# Side-chain changes in a minibinder against a DUF3108 protein

The target was a DUF3108 domain-containing protein from Neisseriaceae, possibly a single domain of it.

Target sequence: MKPYLRALSLNLTIAAFASPVFISSAHAANLPQSASLQYAGHYNGLTLPATMTFTRNGKGYKVVSTIKVPLYHIRFESGGSISGNTIRPSYYKDVRGGKTYAEAKFRGNQVTYGKTGELQTETVGGNISDLFTLAWQLAANDAKLPARLSITNGKKIYPVSGMSKIGSGSYTLNGKATPVEKYRVQRGDDTVTYSFATALGNIPAQISYTDDGKTYDLKLTSVSINGKPVKP

The starting design was a helical minibinder of 87 residues: SERNETVRRLFRRLLAMLDETDPDKIKEYLDEMEKDIKAVLSEETFQELKALMEKVKEAKTPEELRKALAEMAKRLMTAMQQEFKNQ

Backbone model:
């Protein structure tokens, strides 16, 4: 056998790197530069318009979710860094009627959080996030839960005890069906349910959760990705 | 503007009331909101809401209270959203 044919085969085998690099393509790098989502929101018995925006710039990201109570918007904001597969918040804010109601700042394994004027500092023994950052983390990472996760709403810290896939399904967006994958995350004594529209860039089509016995539900009504409307 | 402050105050109180469980505190919220509702909505809509607010005050059980509150809150929000659509 000629040396070149064997060396070429050997080089192709080595250079071919059917290697982990190609297997790792399902990372946060697949997230859009921007996504703008409109929802019909259910908030403690009321039905209100809601929005979520996701933006990234270099290694930074920001998620803003707003429930549109007229003149008294409830705005949830978080932001931080993207590193490999991980979206790591550095802060979370709950802003009501233009005034900070509750917040959290993350520094290493420490979190400083609480209602305005009632901040406290706590060491958390693992990863910490917020409910909206987690939606985009799951969207980017094939719905894999970060290890040893806690999540905050700015007032409390909830350990995450697990996640399960609860089904595949269909979501009707403006009269047209699109497939979704549904996941349940156990957060303290409550649950968060995420539905991801797999044919629409895996964006969160539904988010449902309970907080202090009150229910919240977001159901997608429109989406733009990188400034362009997206439809089923 | 003074109207915008009245509406903002009304919604702040509505949301606080929906989180409340004490019937006496809820009654206080309703009494405070009544003037603001009258100031920003038509007399016909105000009278409809006032009837719903009386159902809240008359509730005998926690379940009746939550149902009456939800009905009153839904009607108020619908009326306010209609006002903003017309502006």
């Amino acid at each position: 056998m000629k040396p070149y044919l064997r060396a070429l085969s050997l080089n192709l085998t080595i250079a071919a790197f059917a290697s982990p690099v190609f297997i790792s393509s399902a990372h946060a790098a697949n997230l859009p530069q921007s996504a703008s989502l409109q929802y019909a929101g259910h908030y403690n018995g009321l039905t209100l318009p809601a929005t979520m925006t996701f933006t990234r710039n270099g290694k930074g990201y920001k998620v803003v979710s707003t429930i549109k109570v007229p003149l008294y918007h409830i705005r949830f904001e978080s932001g931080g860094s993207i590193s490999g597969n991980t979206i790591r918040p550095s802060y979370y804010k709950d802003v009501r009627g233009g005034k900070t109601y509750a917040e959290a700042k993350f520094r290493g394994n420490q979190v400083t959080y609480g209602k305005t004027g009632e901040l406290q500092t706590e060491t958390v023994g693992g990863n910490i996030s917020d409910l909206f950052t987690l939606a985009w983390q799951l969207a980017a990472n094939d719905a894999k839960l970060p290890a040893r996760l806690s999540i905050t709403n700015g007032k409390k810290i909830y350990p995450v005890s697990g996640m399960s896939k609860i089904g595949s399904g269909s979501y009707t967006l403006n009269g047209k069906a699109t497939p979704v994958e549904k996941y349940r995350v156990q957060r303290g004594d409550d649950t968060v349910t995420y539905s991801f529209a797999t044919a629409l860039g895996n964006i969160p089509a539904q988010i449902s959760y309970t907080d202090d016995g009150k229910t919240y539900d977001l159901k997608l009504t429109s989406v733009s990705i990188n400034g362009k409307p997206v439809k089923p | 503007s003074e109207r915008n402050e009245t509406v903002r105050r009304l919604f702040r109180r509505l949301l606080a009331m929906l989180d409340e469980t004490d019937p006496d505190k809820i009654k206080e919220y309703l009494d405070e909101m009544e003037k603001d509702i009258k100031a920003v909505l038509s007399e016909e809509t105000f009278q409809e809401l006032k009837a719903l607010m009386e159902k809240v005050k008359e509730a005998k059980t926690p379940e009746e209270l939550r149902k009456a509150l939800a009905e009153m809150a839904k009607r108020l929000m619908t009326a306010m959203q209609q006002e903003f659509k017309n502006q």

Along binder helix 1, Asn4, Val7 and Arg8 met target Leu71, Phe11 lay against target Val69 and Pro70, and Arg12 against target Tyr72. Binder Leu15 reached target Tyr43, Val69, Tyr72 and Ile74. From helix 4, Met77 covered target strand residues Leu46 and Leu48, while Phe84 rested on target loop residues Pro70 and Leu71.

All structures and binding outcomes here were computed, not measured. Each step altered the incumbent, the best design so far.

## Step 1

With Phe11→Gln/Lys74→Arg/Met77→Arg, predicted association deteriorated sharply. The model could not place the variant reliably. Phe11 and Met77 had covered nonpolar target residues, so polar replacements plausibly undermined the interface, although no change was isolated.

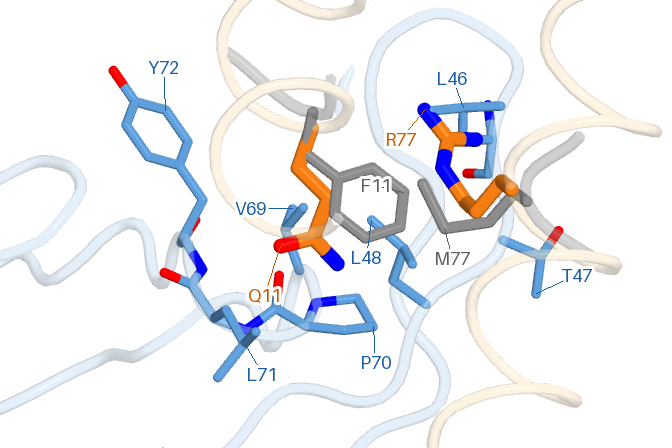
Met77→Arg and Phe11→Gln overlaid on the earlier pose near target Leu46, Leu48, Val69 and Pro70, with old side chains gray, new ones orange and target residues blue. Each close-up shows one of several predicted models, with close polar atoms joined by dashes; the text follows the consensus of the predictions, so the two can differ.

## Step 2

Versus the incumbent, Ala70→Leu was predicted to bind better, and it was carried forward. Alanine on helix 4 had made no lasting contact, whereas leucine reached target Gly45. Glycine leaves its backbone accessible, and the longer side chain probably helped by covering it. Binder Asp19 and Arg66 also gained hydrogen bonds to target Asn44, while Met77 left target Leu46.

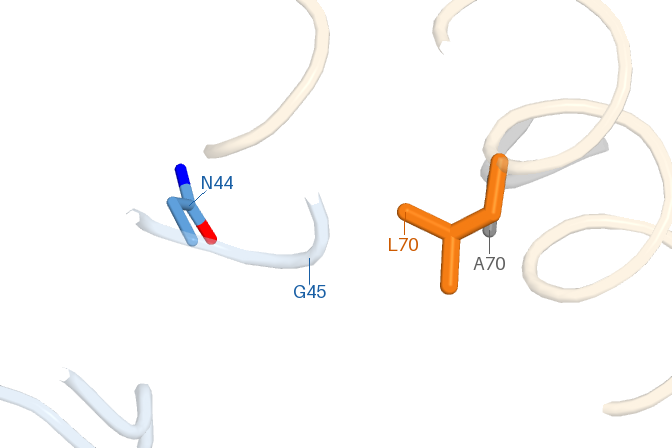
Ala70→Leu beside target Asn44 and Gly45.

## Step 3

The Leu15→Phe/Thr21→Asn/Lys74→Arg variant was the stronger predicted binder and became the incumbent. Leu15 had by then touched only target Tyr43 and Tyr72; phenylalanine added Leu46, Val69 and Ile74. Where Lys74 had grazed target Gly45 and Leu46, arginine hydrogen-bonded to the former's backbone and lay against the latter. Binder loop residue 21 newly brushed target Lys214.

Binder Met77 regained target Leu46, while Asp19 lost its bond to target Asn44 and a salt bridge to Lys214. Broader packing may have outweighed those losses, but no single change could be credited.

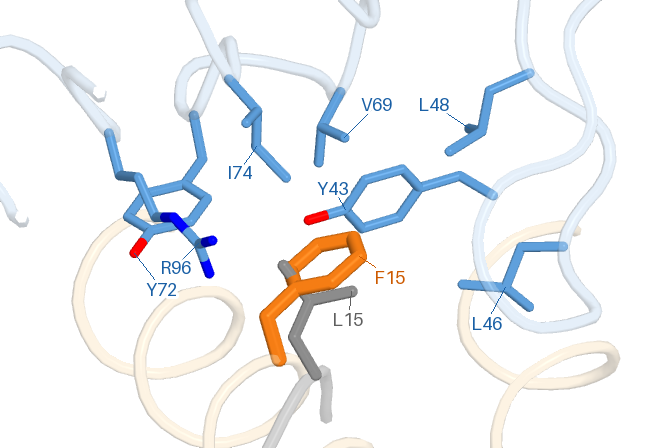
Leu15→Phe among target Tyr43, Leu46, Val69, Tyr72 and Ile74.

## Step 4

For Leu18→Gln/Arg66→Thr/Arg74→Leu, the computed consequence for complex formation was a large loss. No dependable pose emerged. Leu18 and Arg74 had both leaned on target Leu46, and the arginines had hydrogen-bonded to target Asn44 and Gly45. Removing these together probably loosened the hold on that stretch.

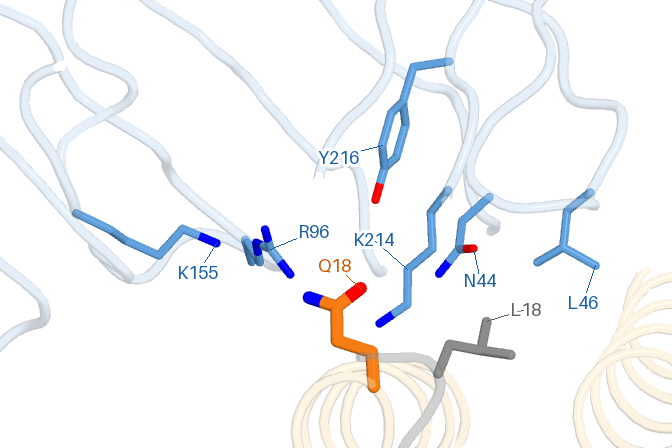
Leu18→Gln overlaid on the earlier pose near target Asn44, Leu46 and Lys214.

## Step 5

Once Arg66→Gln was introduced, the modelled binder held the target more loosely. Arginine had hydrogen-bonded to target Asn44 and lain against Lys214; glutamine kept no stable contact. Arginine's reach apparently mattered more than any repulsion from the lysine, and new contacts elsewhere on helix 4 did not compensate.

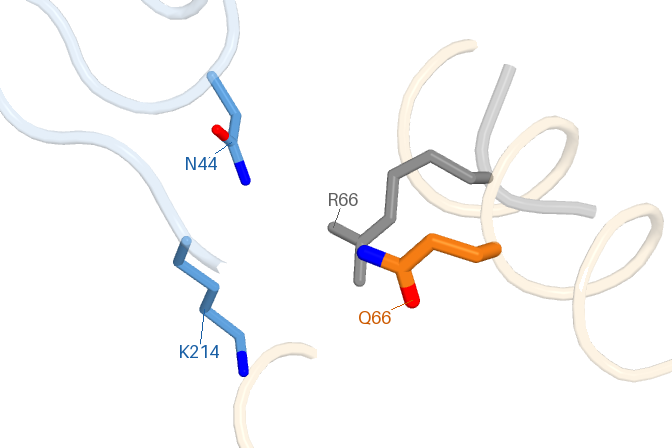
Arg66→Gln beside target Asn44 and Lys214.

## Step 6

The predicted effect of Arg12→Met/Phe15→Leu/Ala51→Pro was unfavorable for binding. Methionine preserved the contact with target Tyr72, but binder residues 15 and 74 both stopped packing against target Leu46. Position 51 stayed off the interface, though proline could have disturbed helix 3. These possible costs could not be separated.

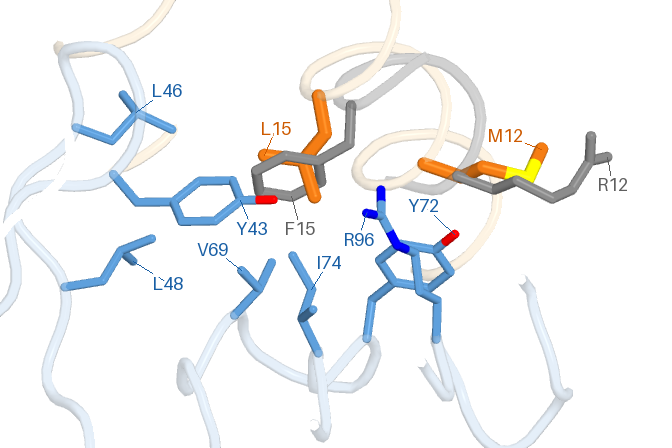
Phe15→Leu and Arg12→Met near target Tyr43, Leu46, Val69 and Tyr72.

## Step 7

With Asp19→Trp, predicted association seemed to hold, and the incumbent stayed. A backbone hydrogen bond to target Lys214 gave way to packing against target Tyr43, Asn44 and Tyr216, while binder Met77 lost target Leu46. The gains and losses may have roughly cancelled.

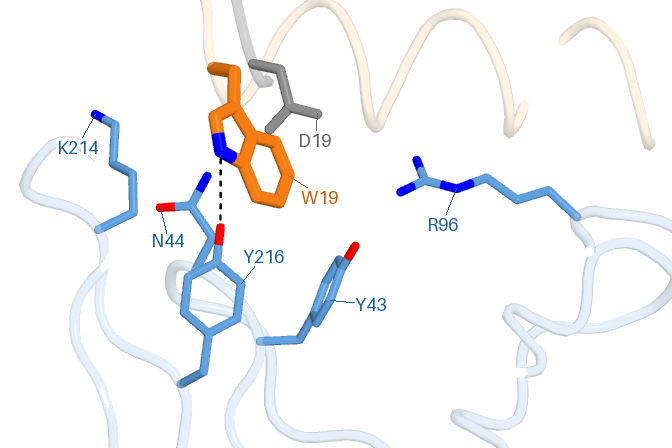
Asp19→Trp near target Tyr43, Asn44, Lys214 and Tyr216.

## Step 8

Compared with the incumbent, Arg8→Asn/Leu70→Gln/Met80→Leu bound worse in the model. Asn8 kept the hydrogen bond to the backbone of target Leu71 but not the packing, and Leu80 gave up a faint contact with target Pro70. Gln70 drew closer to target Asn44 and Gly45, bonding to Asn44 as binder Arg66 lost that partner. The new bond may therefore have been merely an exchange, with no single change clearly responsible for the decline.

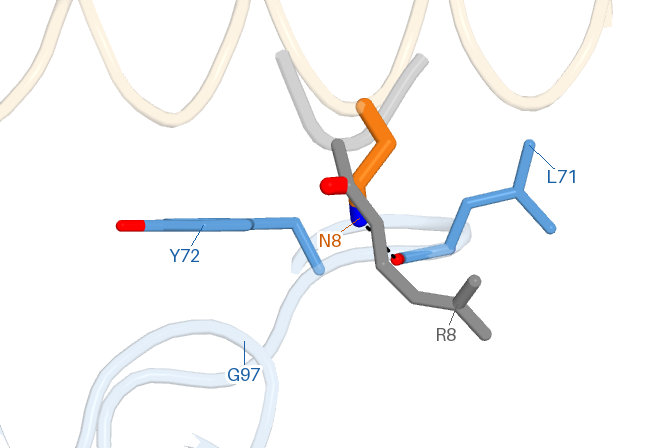
Arg8→Asn near target Leu71, Tyr72 and Gly97.

## Step 9

Built from the incumbent, Phe11→Tyr was the weaker predicted binder. The ring retained target Val69 and Tyr72 but lost Pro70, and binder Arg66 no longer bonded to target Asn44. The added hydroxyl probably suited this nonpolar loop surface poorly.

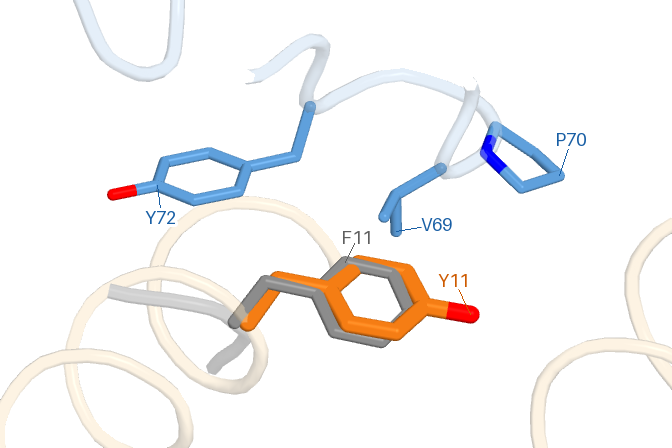
Phe11→Tyr against target Val69, Pro70 and Tyr72.

## Step 10

Arg8→Thr brought a computed loss in complex formation. Arginine had lain along target Leu71 and hydrogen-bonded to its backbone; threonine only skimmed target Leu71 and Tyr72. It was presumably too short to do either job.

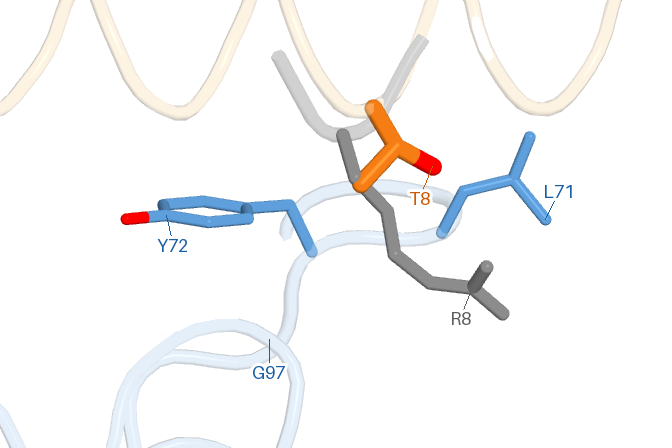
Arg8→Thr beside target Leu71, Tyr72 and Gly97.

## Step 11

With Phe15→Asp in place, the binder was expected to bind more loosely. The pose shifted, and aspartate formed salt bridges with target Arg96 and Lys214 and hydrogen bonds with target Tyr43 and Tyr72. Phenylalanine's contacts with target Leu46, Val69 and Ile74 disappeared, and binder Phe11 and Arg66 lost contacts too. The polar network apparently could not repay the lost hydrophobic burial.

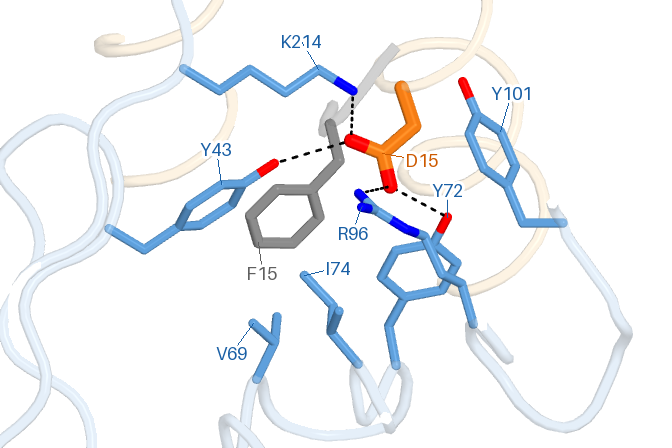
Phe15→Asp among target Tyr43, Tyr72, Arg96, Tyr101 and Lys214.

## Step 12

Phe11→Ile had an unfavorable effect on predicted binding. Like tyrosine, isoleucine kept target Val69 and Tyr72 but missed Pro70, which binder Phe84 also lost. Hydrophobicity alone seemed insufficient here; phenylalanine's shape probably mattered.

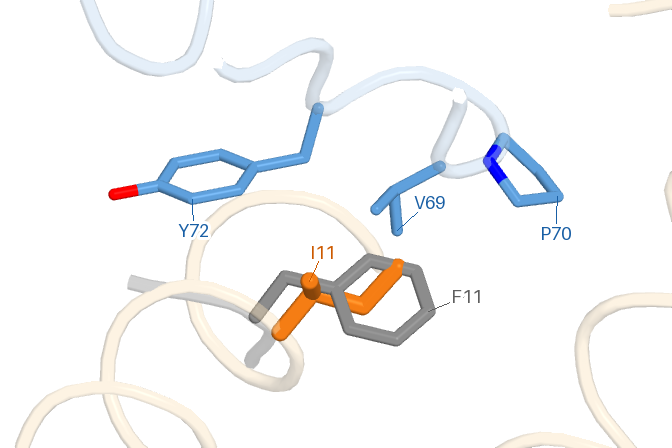
Phe11→Ile against target Val69, Pro70 and Tyr72.

## Step 13

With Val7→Tyr, modelled association seemed to deteriorate. Both side chains rested on target Leu71, and the contacts offered no clear explanation.

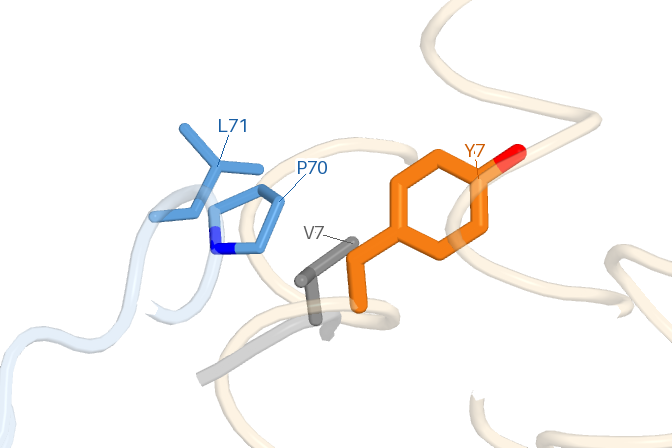
Val7→Tyr beside target Pro70 and Leu71.

## Step 14

Versus the incumbent, Asp19→Arg was predicted to bind far worse. Aspartate had made a backbone hydrogen bond to target Lys214; the variant had no trustworthy placement. Since bulky tryptophan was tolerated, repulsion from target Arg96 and Lys214 was a likelier cause than size.

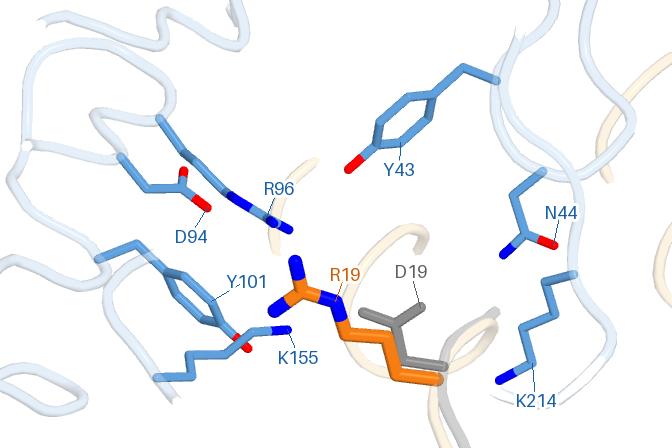
Asp19→Arg overlaid on the earlier pose near target Tyr43, Arg96, Lys155 and Lys214.

## Step 15

The Phe15→Val variant was neither clearly stronger nor weaker in the model, so the incumbent remained. Valine kept target Val69, Tyr72 and Ile74 but lost Tyr43 and Leu46, while binder Asp19 regained its bond to target Asn44. This suggested that position 15 needed nonpolar character more than a ring, and cautioned against attributing steps 3 and 6 to that position alone.

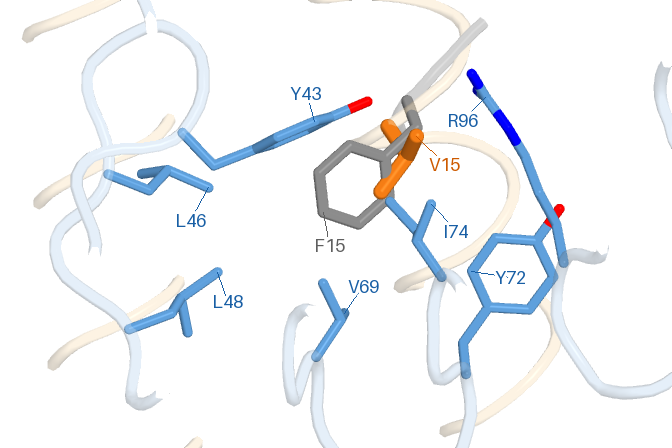
Phe15→Val among target Tyr43, Leu46, Val69, Tyr72 and Ile74.

## Step 16

For Asn4→Asp/Arg74→Lys/Met77→Lys, the predicted consequence was a loss in binding. Position 4 still touched target Leu71. Lys74 kept target Leu46 but lacked arginine's bond to the Gly45 backbone. Lys77 retained target Leu46 and Leu48, lost Val69 and bonded to the Thr47 backbone. The missing Gly45 bond and a charge beside the leucines were both plausible costs, neither tested alone.

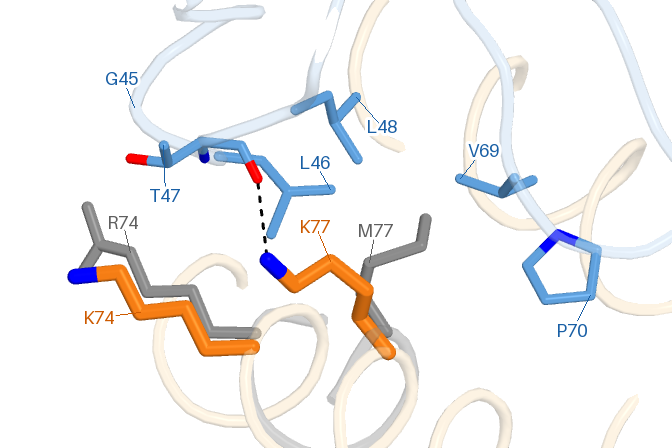
Met77→Lys and Arg74→Lys near target Gly45, Leu46, Thr47, Leu48 and Val69.

## The final design

The best design was the incumbent from step 3, carrying Leu15→Phe/Thr21→Asn/Ala70→Leu/Lys74→Arg. It was predicted to bind far better than the start, with a confidently modelled interface.

Final sequence: SERNETVRRLFRRLFAMLDENDPDKIKEYLDEMEKDIKAVLSEETFQELKALMEKVKEAKTPEELRKALLEMARRLMTAMQQEFKNQ

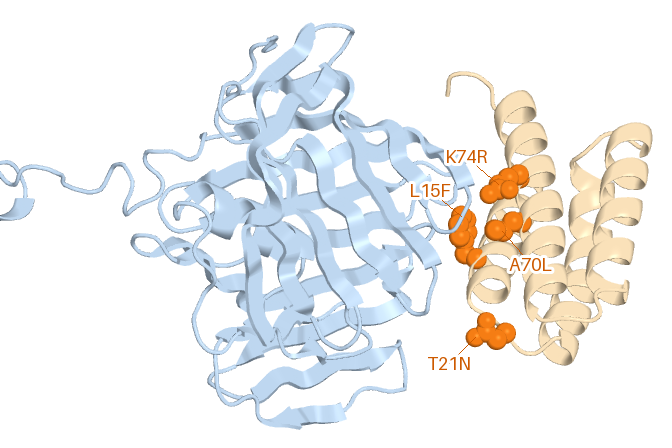
The final complex, with the target pale blue, the binder pale orange and side chains differing from the start as orange spheres.

## What the target wants

On binder helix 1, the predictions favored nonpolar cover for the target surface around Val69, Pro70, Tyr72 and Ile74. That meant phenylalanine at 11, ahead of tyrosine or isoleucine, and a hydrophobic residue at 15, where phenylalanine and valine were comparable. Beside target Leu71, they preferred valine to tyrosine at 7 and arginine to threonine at 8.

Along target Asn44 to Leu48, they favored leucine at binder position 70 and a long hydrogen-bond donor, arginine, at 66. Binder Leu18, Arg74 and Met77 also carried this surface, though they were only changed in combinations, and Phe84 on the target loop was never varied.

The predictions argued against aspartate at 15, arginine at 19 and, less directly, positive charge at 77. Overall, they favored keeping the hydrophobic contacts intact, with arginines supplying hydrogen bonds around them.